# Substitutions in a minibinder against a phage minor tail protein

The target was the minor tail protein from unclassified Caudoviricetes.

Target sequence: MAALTTKVLSDDGSAPTLAAANATDTAQVGNGLNTFLVYRNTGSAGSATATITPPGKTSYGVNLPPKTITVPTSGEAWVPLRREYADETGRASITHAGAGLGDLKVAVVRVG

Starting binder sequence: SSEEDEDEIKLAIEQKKNFFKAVLMVDEEENPEEAEKLLEAIEKQMEENPDGTVVLNGEQAELLQEKLEKYLKKKAES

Folding the sequences together gives this model.
């Protein structure tokens, strides 16, 4: 498990550095409007999945639905972080799986 | 109110589209037609996916990375 660090793209002009995804990571959501998870699946072993599990419930007491993203081999995904994903500390909880997990890289990026 | 939240979400989606446009249109010299096609594909995915998620294949990802690196370099120089 790792708390991913947010890269602000306009801060020093450098590209984000993607790091190996763990089975579980957390990411700061921020204001829920300008932050992405960025995934790259760098290998050919298979797809990788990311699942965000929101902490809240509907007004009927049912868990909010998880968000699942499939990142194809050699592919990339830009996943907006939404306010509903955040816990009391402002962080989203993400789990990773799939045949491509060993080749999955991730960064948290804030634009603007 | 959920109406105010939805207006804020729509604005945020438009701002994200503008970010990709600025990145992909950073120059006119390298792969401008491919960059325009990629921008259209990204915008279509953002409109079709309620949360704005975009998934790219390898060729699309490589082009976006090249343009992003140029974009960030230009912003650092200005």
């Amino acid at each position: 498990m790792a708390a991913l660090t947010t890269k602000v793209l306009s801060d020093d002009g450098s590209a984000p550095t993607l790091a190996a995804a763990n089975a579980t990571d957390t990411a700061q959501v921020g204001n829920g409007l300008n932050t992405f998870l960025v995934y790259r699946n760098t290998g050919s072993a298979g797809s990788a999945t990311a699942t965000i599990t929101p902490p809240g419930k509907t007004s009927y007491g049912v868990n909010l639905p998880p968000k699942t993203i499939t990142v194809p081999t050699s592919g990339e995904a830009w996943v907006p972080l939404r306010r509903e994903y955040a816990d009391e500390t402002g962080r989203a909880s993400i789990t990773h799986a799939g045949a491509g997990l060993g080749d999955l890289k991730v960064a948290v990026v804030r634009v603007g | 109110s959920s109406e105010e939240d939805e207006d804020e979400i729509k604005l945020a989606i438009e701002q994200k589209k503008n970010f990709f446009k600025a990145v992909l249109m950073v120059d006119e010299e390298e792969n401008p037609e491919e960059a325009e096609k990629l921008l259209e594909a990204i915008e279509k995915q953002m409109e079709e996916n309620p949360d704005g998620t975009v998934v790219l294949n390898g060729e699309q990802a490589e082009l976006l990375q090249e343009k992003l690196e140029k974009y960030l370099k230009k912003k650092a120089e200005s």

All structures and binding outcomes were computed, not measured at the bench.

## Candidate 1

With F19->Y and D51->V installed, the binder was predicted to be far inferior to the starting design, which remained the reference. F19 had rested against target L9, W78 and V111, and D51 had formed a salt bridge with target K67. No reliable pose emerged, so a hydroxyl buried in a greasy patch and the lost charge pair were only possible causes.

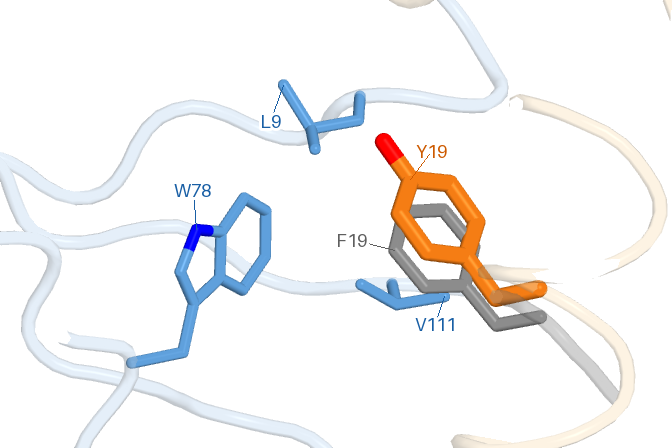
F19->Y beside target L9, W78 and V111, with the old side chain gray, the new one orange and target residues blue. These views use one predicted model apiece and draw its polar contacts as dashes; the text counts only contacts that most of the models share.

## Candidate 2

Given A12->Y and A61->V, predicted binding dropped. A12 had touched target L33, while tyrosine also reached G32, P80 and R82. Position 61 stayed against target E76. Binder P50 gained a hydrogen bond to target R82, but E8 and D51 lost packing on target L33 and R82, respectively. The large ring may have crowded its neighbours, although its effect was not isolated.

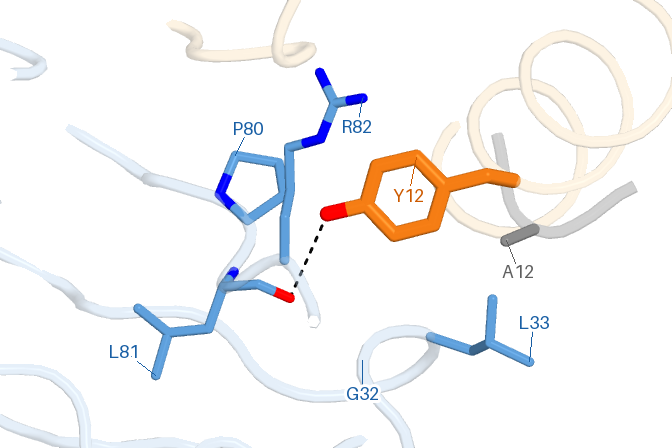
A12->Y with target G32, L33, P80, L81 and R82.

## Candidate 3

The computed outcome of F20->Q and L64->T was a large loss of binding. Both original side chains had leaned on target W78, and F20 also on F36. The binder could no longer be placed with confidence. Making both positions polar plausibly weakened the hydrophobic cover around the tryptophan.

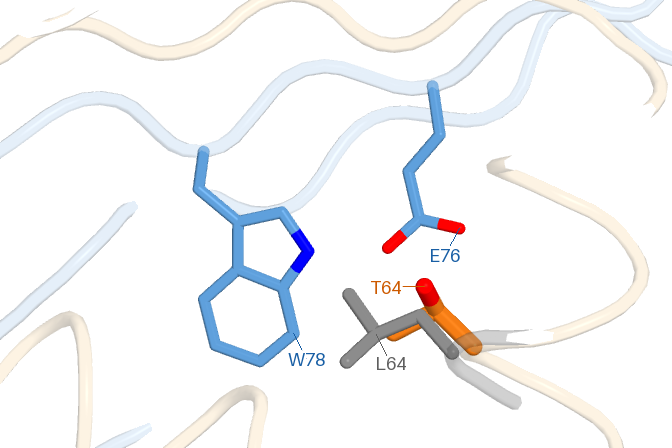
L64->T with target E76 and W78.

## Candidate 4

With L56->I and L68->M installed, the binder was modelled as equivalent to the reference. I56 kept the backbone hydrogen bond to target E76 and added packing there, while M68 met target W78 as leucine had. Binder G58 also gained a backbone bond to target S74. The extra contacts brought no clear benefit, and neither substitution was kept.

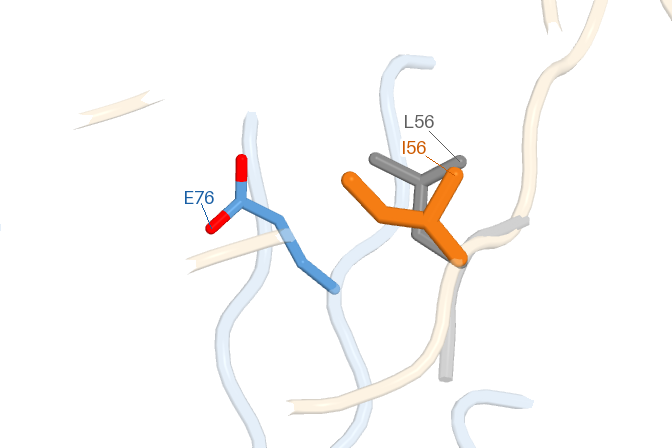
L56->I with target E76.

## Candidate 5

Predicted binding stayed level after E28->D and L64->F, leaving the reference unchanged. Loop position 28 had no lasting contact with the target in either form. In helix 3, F64 lay against target W78 just as leucine had, suggesting that this position accepted more than one hydrophobic shape.

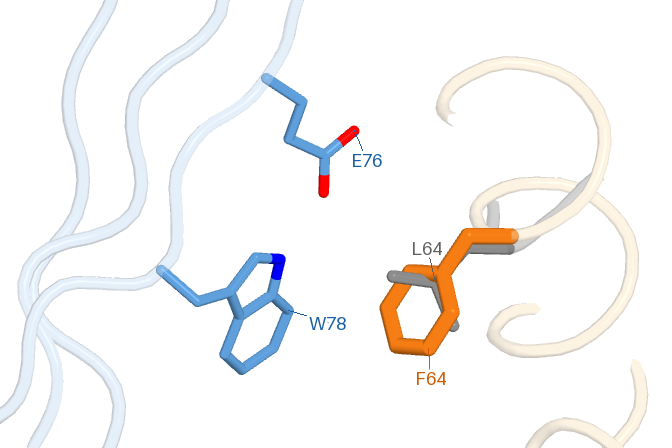
L64->F with target E76 and W78.

## Candidate 6

The outcome of K16->L and A61->S was a predicted gain in binding, and this candidate became the reference. In helix 1, K16 had hydrogen-bonded to the backbone of target L33 and touched F36 and P80. Leucine gave up that bond and settled against target F36 and W78. In helix 3, S61 kept alanine's contact with target E76 and added a hydrogen bond to it.

A nonpolar side chain between aromatic rings and a hydroxyl beside an acid both made chemical sense, but their contributions could not be separated.

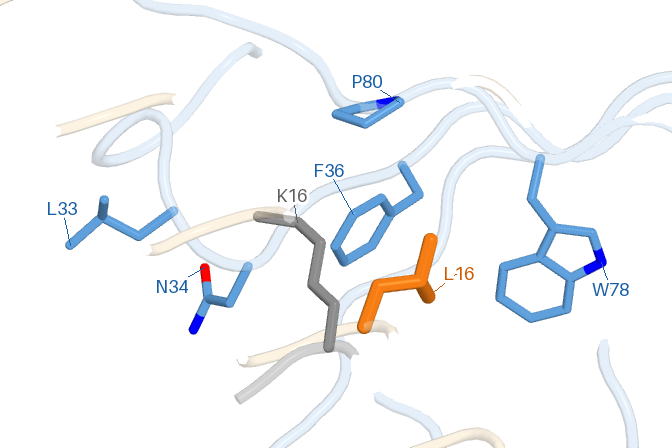
K16->L with target L33, N34, F36, W78 and P80.

## Candidate 7

Carrying E8->F and L68->R, the binder was predicted to be inferior to the new reference. F8 still touched target L33 but replaced the salt bridge to R83 with packing. Position 68 only grazed target P16 and W78 before and after, while nearby binder L72 lost contact with target L9. Either aromatic bulk at position 8 or a charge near that nonpolar surface could have been responsible.

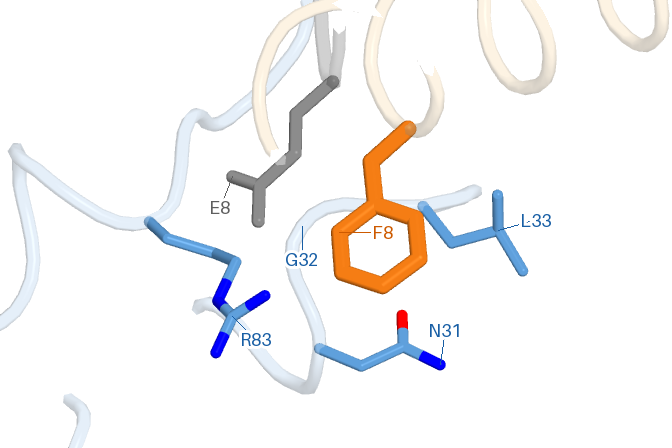
E8->F with target N31, G32, L33 and R83.

## Candidate 8

Given F19->W and L56->H, modelled binding fell steeply. W19 met the same target residues as phenylalanine (L9, W78 and V111), and H56 preserved the backbone bond to target E76. Binder L72 lost contact with target A15, hardly enough to explain the size of the drop. Strain from the bulkier side chains was one possibility.

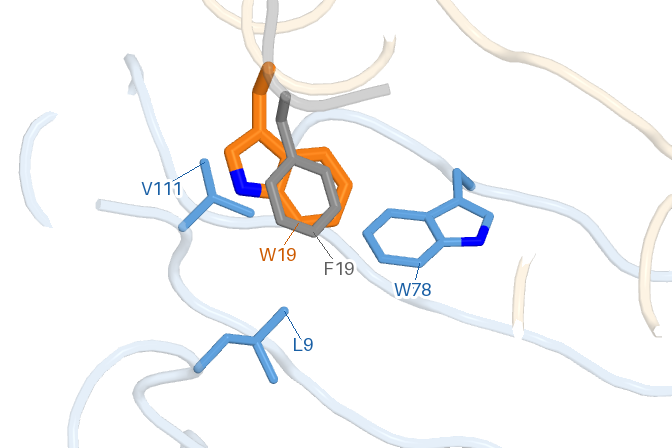
F19->W with target L9, W78 and V111.

## Candidate 9

F19->L and F20->L produced no real change in predicted binding and were not kept. L19 held on to target L9 and W78 but no longer reached V111, and L20 stayed against target W78. Hydrophobic character apparently mattered more than aromatic rings at these helix 1 positions.

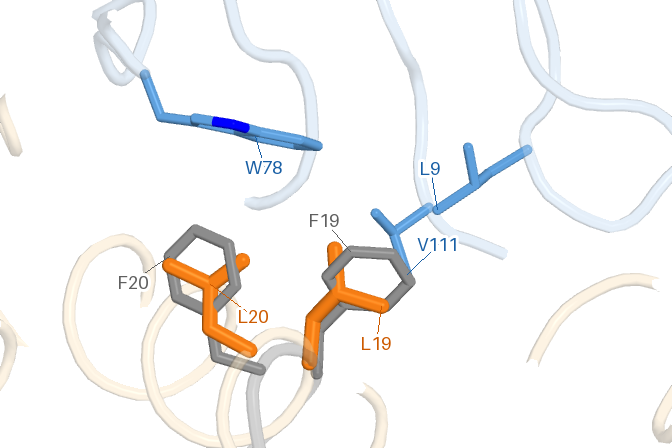
F19->L and F20->L with target L9, W78 and V111.

## Candidate 10

With F19->L and V54->Y in place, the binder was computed to be weaker. This time L19 touched target W78 and V111 but lost L9. In the binder's strand, Y54 retained valine's backbone hydrogen bond to target W78. Since L19 had been tolerated in candidate 9, suspicion fell on the bulky tyrosine, although position 20 also differed between the two.

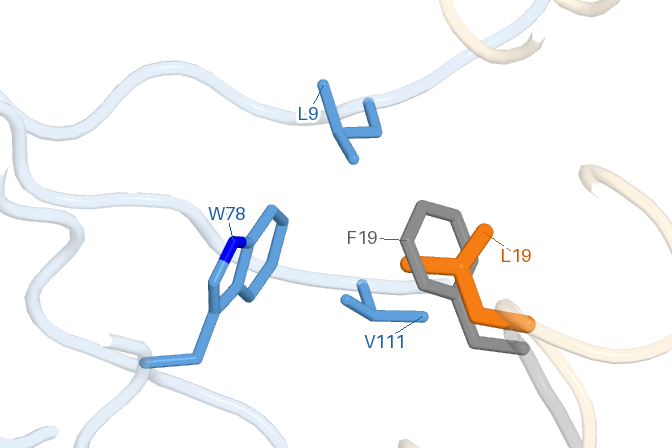
F19->L with target L9, W78 and V111.

## Candidate 11

Expected binding held steady with E8->S and V55->I, and the reference stood. Serine lost the salt bridge to target R83 and only brushed L33. I55 kept valine's contact with target P72 and extended to A77. Either the salt bridge contributed little or the added packing offset its loss.

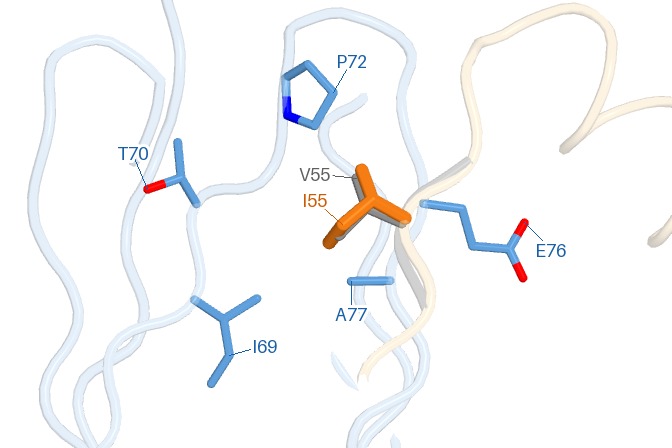
V55->I with target I69, T70, P72, E76 and A77.

## Candidate 12

The modelled outcome of L16->F and G58->L was essentially unchanged binding, so neither was carried forward. F16 kept target F36 but exchanged W78 for L33, N34 and P80. L58 formed a backbone hydrogen bond with target S74, which glycine had only skirted. Position 16 seemed able to hold either hydrophobic residue.

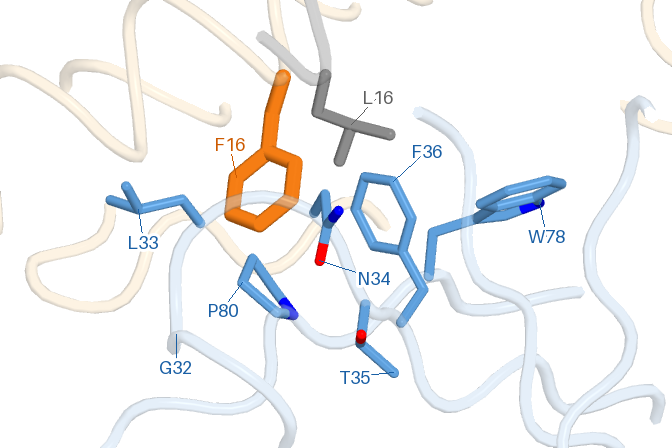
L16->F with target L33, N34, F36, W78 and P80.

## Candidate 13

With Q15->L and N57->Q installed, the binder was predicted to match the reference, which was retained. Both original residues had made only glancing contact. L15 now lay against target N34, F36 and V111, while Q57 reached target P72 and G75 and hydrogen-bonded to the T73 backbone. The contacts did not explain why this broader interface brought no gain.

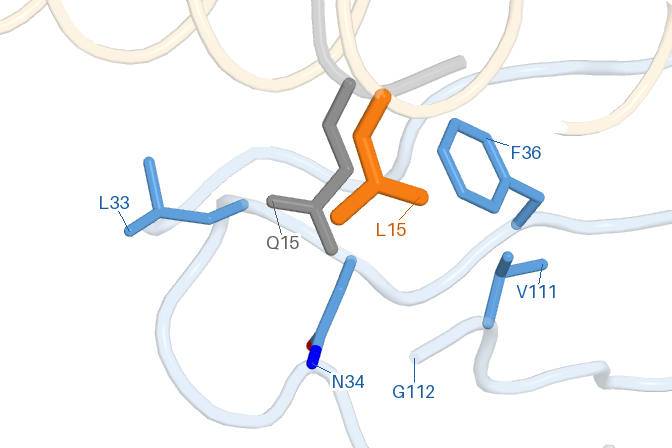
Q15->L with target L33, N34, F36, V111 and G112.

## Candidate 14

Given Q15->R and T53->V, predicted binding rose, and this candidate became the reference. Where glutamine had hardly engaged, R15 hydrogen-bonded to the backbone of target L33 and rested on N34 and V111. In the loop before the strand, V53 kept threonine's contact with target I69 and added V79. Binder E4 and E6 also gained salt bridges to target R83 and R82, respectively.

Arginine's reach restored a bond to the backbone that K16 had once engaged, and valine put a methyl group in place of a hydroxyl beside nonpolar residues. Either or both could have produced the gain.

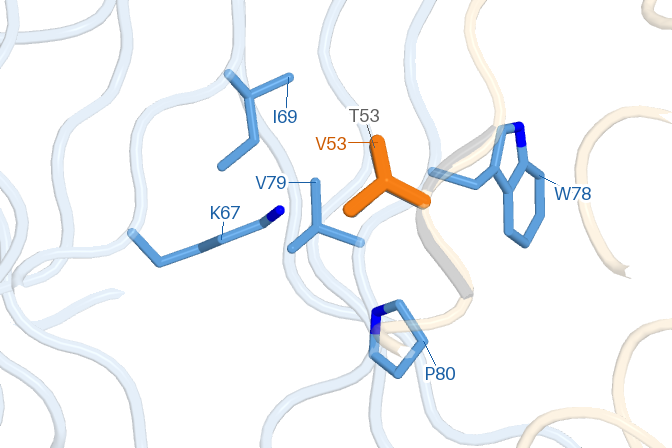
T53->V with target K67, I69, W78, V79 and P80.

## Candidate 15

E8->A and Q65->H gave no real change in computed binding and were set aside. Alanine lost the salt bridge to target R83 and most contact with L33. H65 remained against target R40, but hydrogen-bonded to E76 where glutamine had bonded to R40. Together with candidate 11, this suggested that the E8 salt bridge was dispensable.

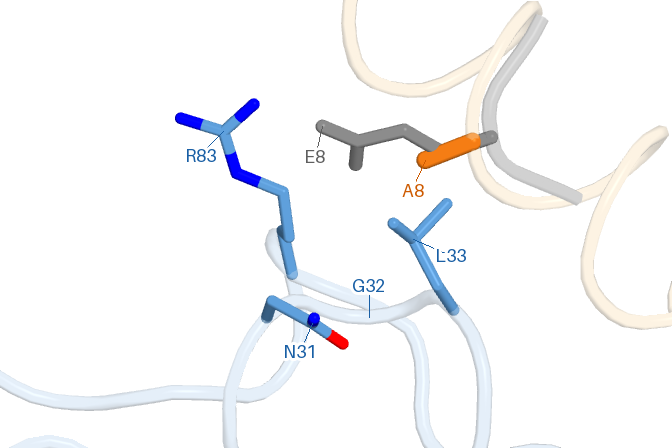
E8->A with target N31, G32, L33 and R83.

## Candidate 16

With E8->W and I9->Q installed, the binder was predicted to be inferior. W8 touched target L33 and R83 without a salt bridge, and Q9 kept isoleucine's contact with target R82 but lost P80. Binder E4 also lost its salt bridge to target R83, and R15 its bond to target L33. As in candidate 7, a ring at position 8 may have fitted poorly, though the polar Q9 could have shared the blame.

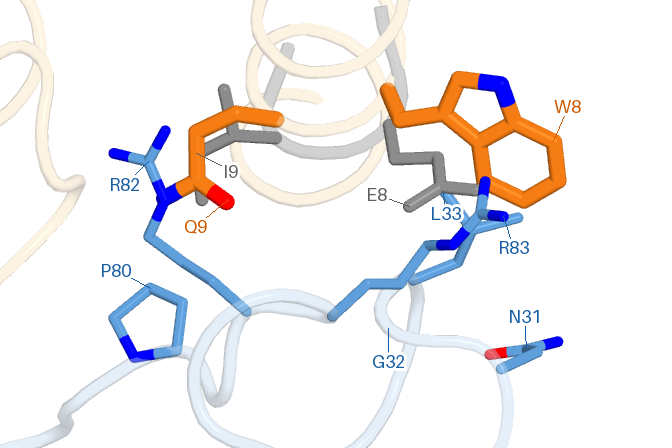
E8->W and I9->Q with target N31, G32, L33, P80, R82 and R83.

## Final design

Candidate 14 was the best overall. It carried Q15->R, K16->L, T53->V and A61->S, had a confidently modelled interface, and was predicted to bind far better than the starting design.

Final binder sequence: SSEEDEDEIKLAIERLKNFFKAVLMVDEEENPEEAEKLLEAIEKQMEENPDGVVVLNGEQSELLQEKLEKYLKKKAES

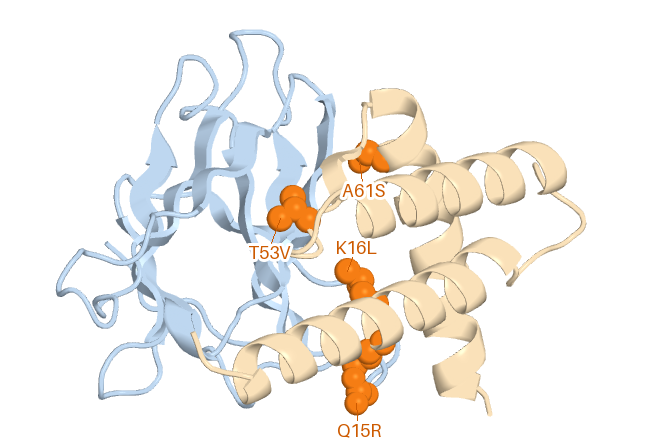
The final complex, with the target pale blue, the binder pale orange and side chains that differ from the start as orange spheres.

## What the target wanted

The predictions favored hydrophobic side chains at binder positions 16, 19, 20 and 64, around target W78 and the nearby F36, L9 and V111. Leucine and phenylalanine were each tolerated at all four. Alongside this patch, binder positions 54 and 56 paired through their backbones with target W78 and E76.

The favored design combined a nonpolar V53 against target I69 and V79 with two hydrogen-bond donors: a long R15 reaching the target L33 backbone and a small S61 beside target E76. Acidic binder residues faced target K67, R82 and R83, although a small neutral residue also served at position 8.

Substitutions came in pairs, so individual preferences remained inferences. The predictions argued against polar residues at 20 and 64 together, tyrosine or tryptophan at 19, and bulky rings at 8, 12, 54 and 56. Additional contacts alone often left predicted binding unchanged.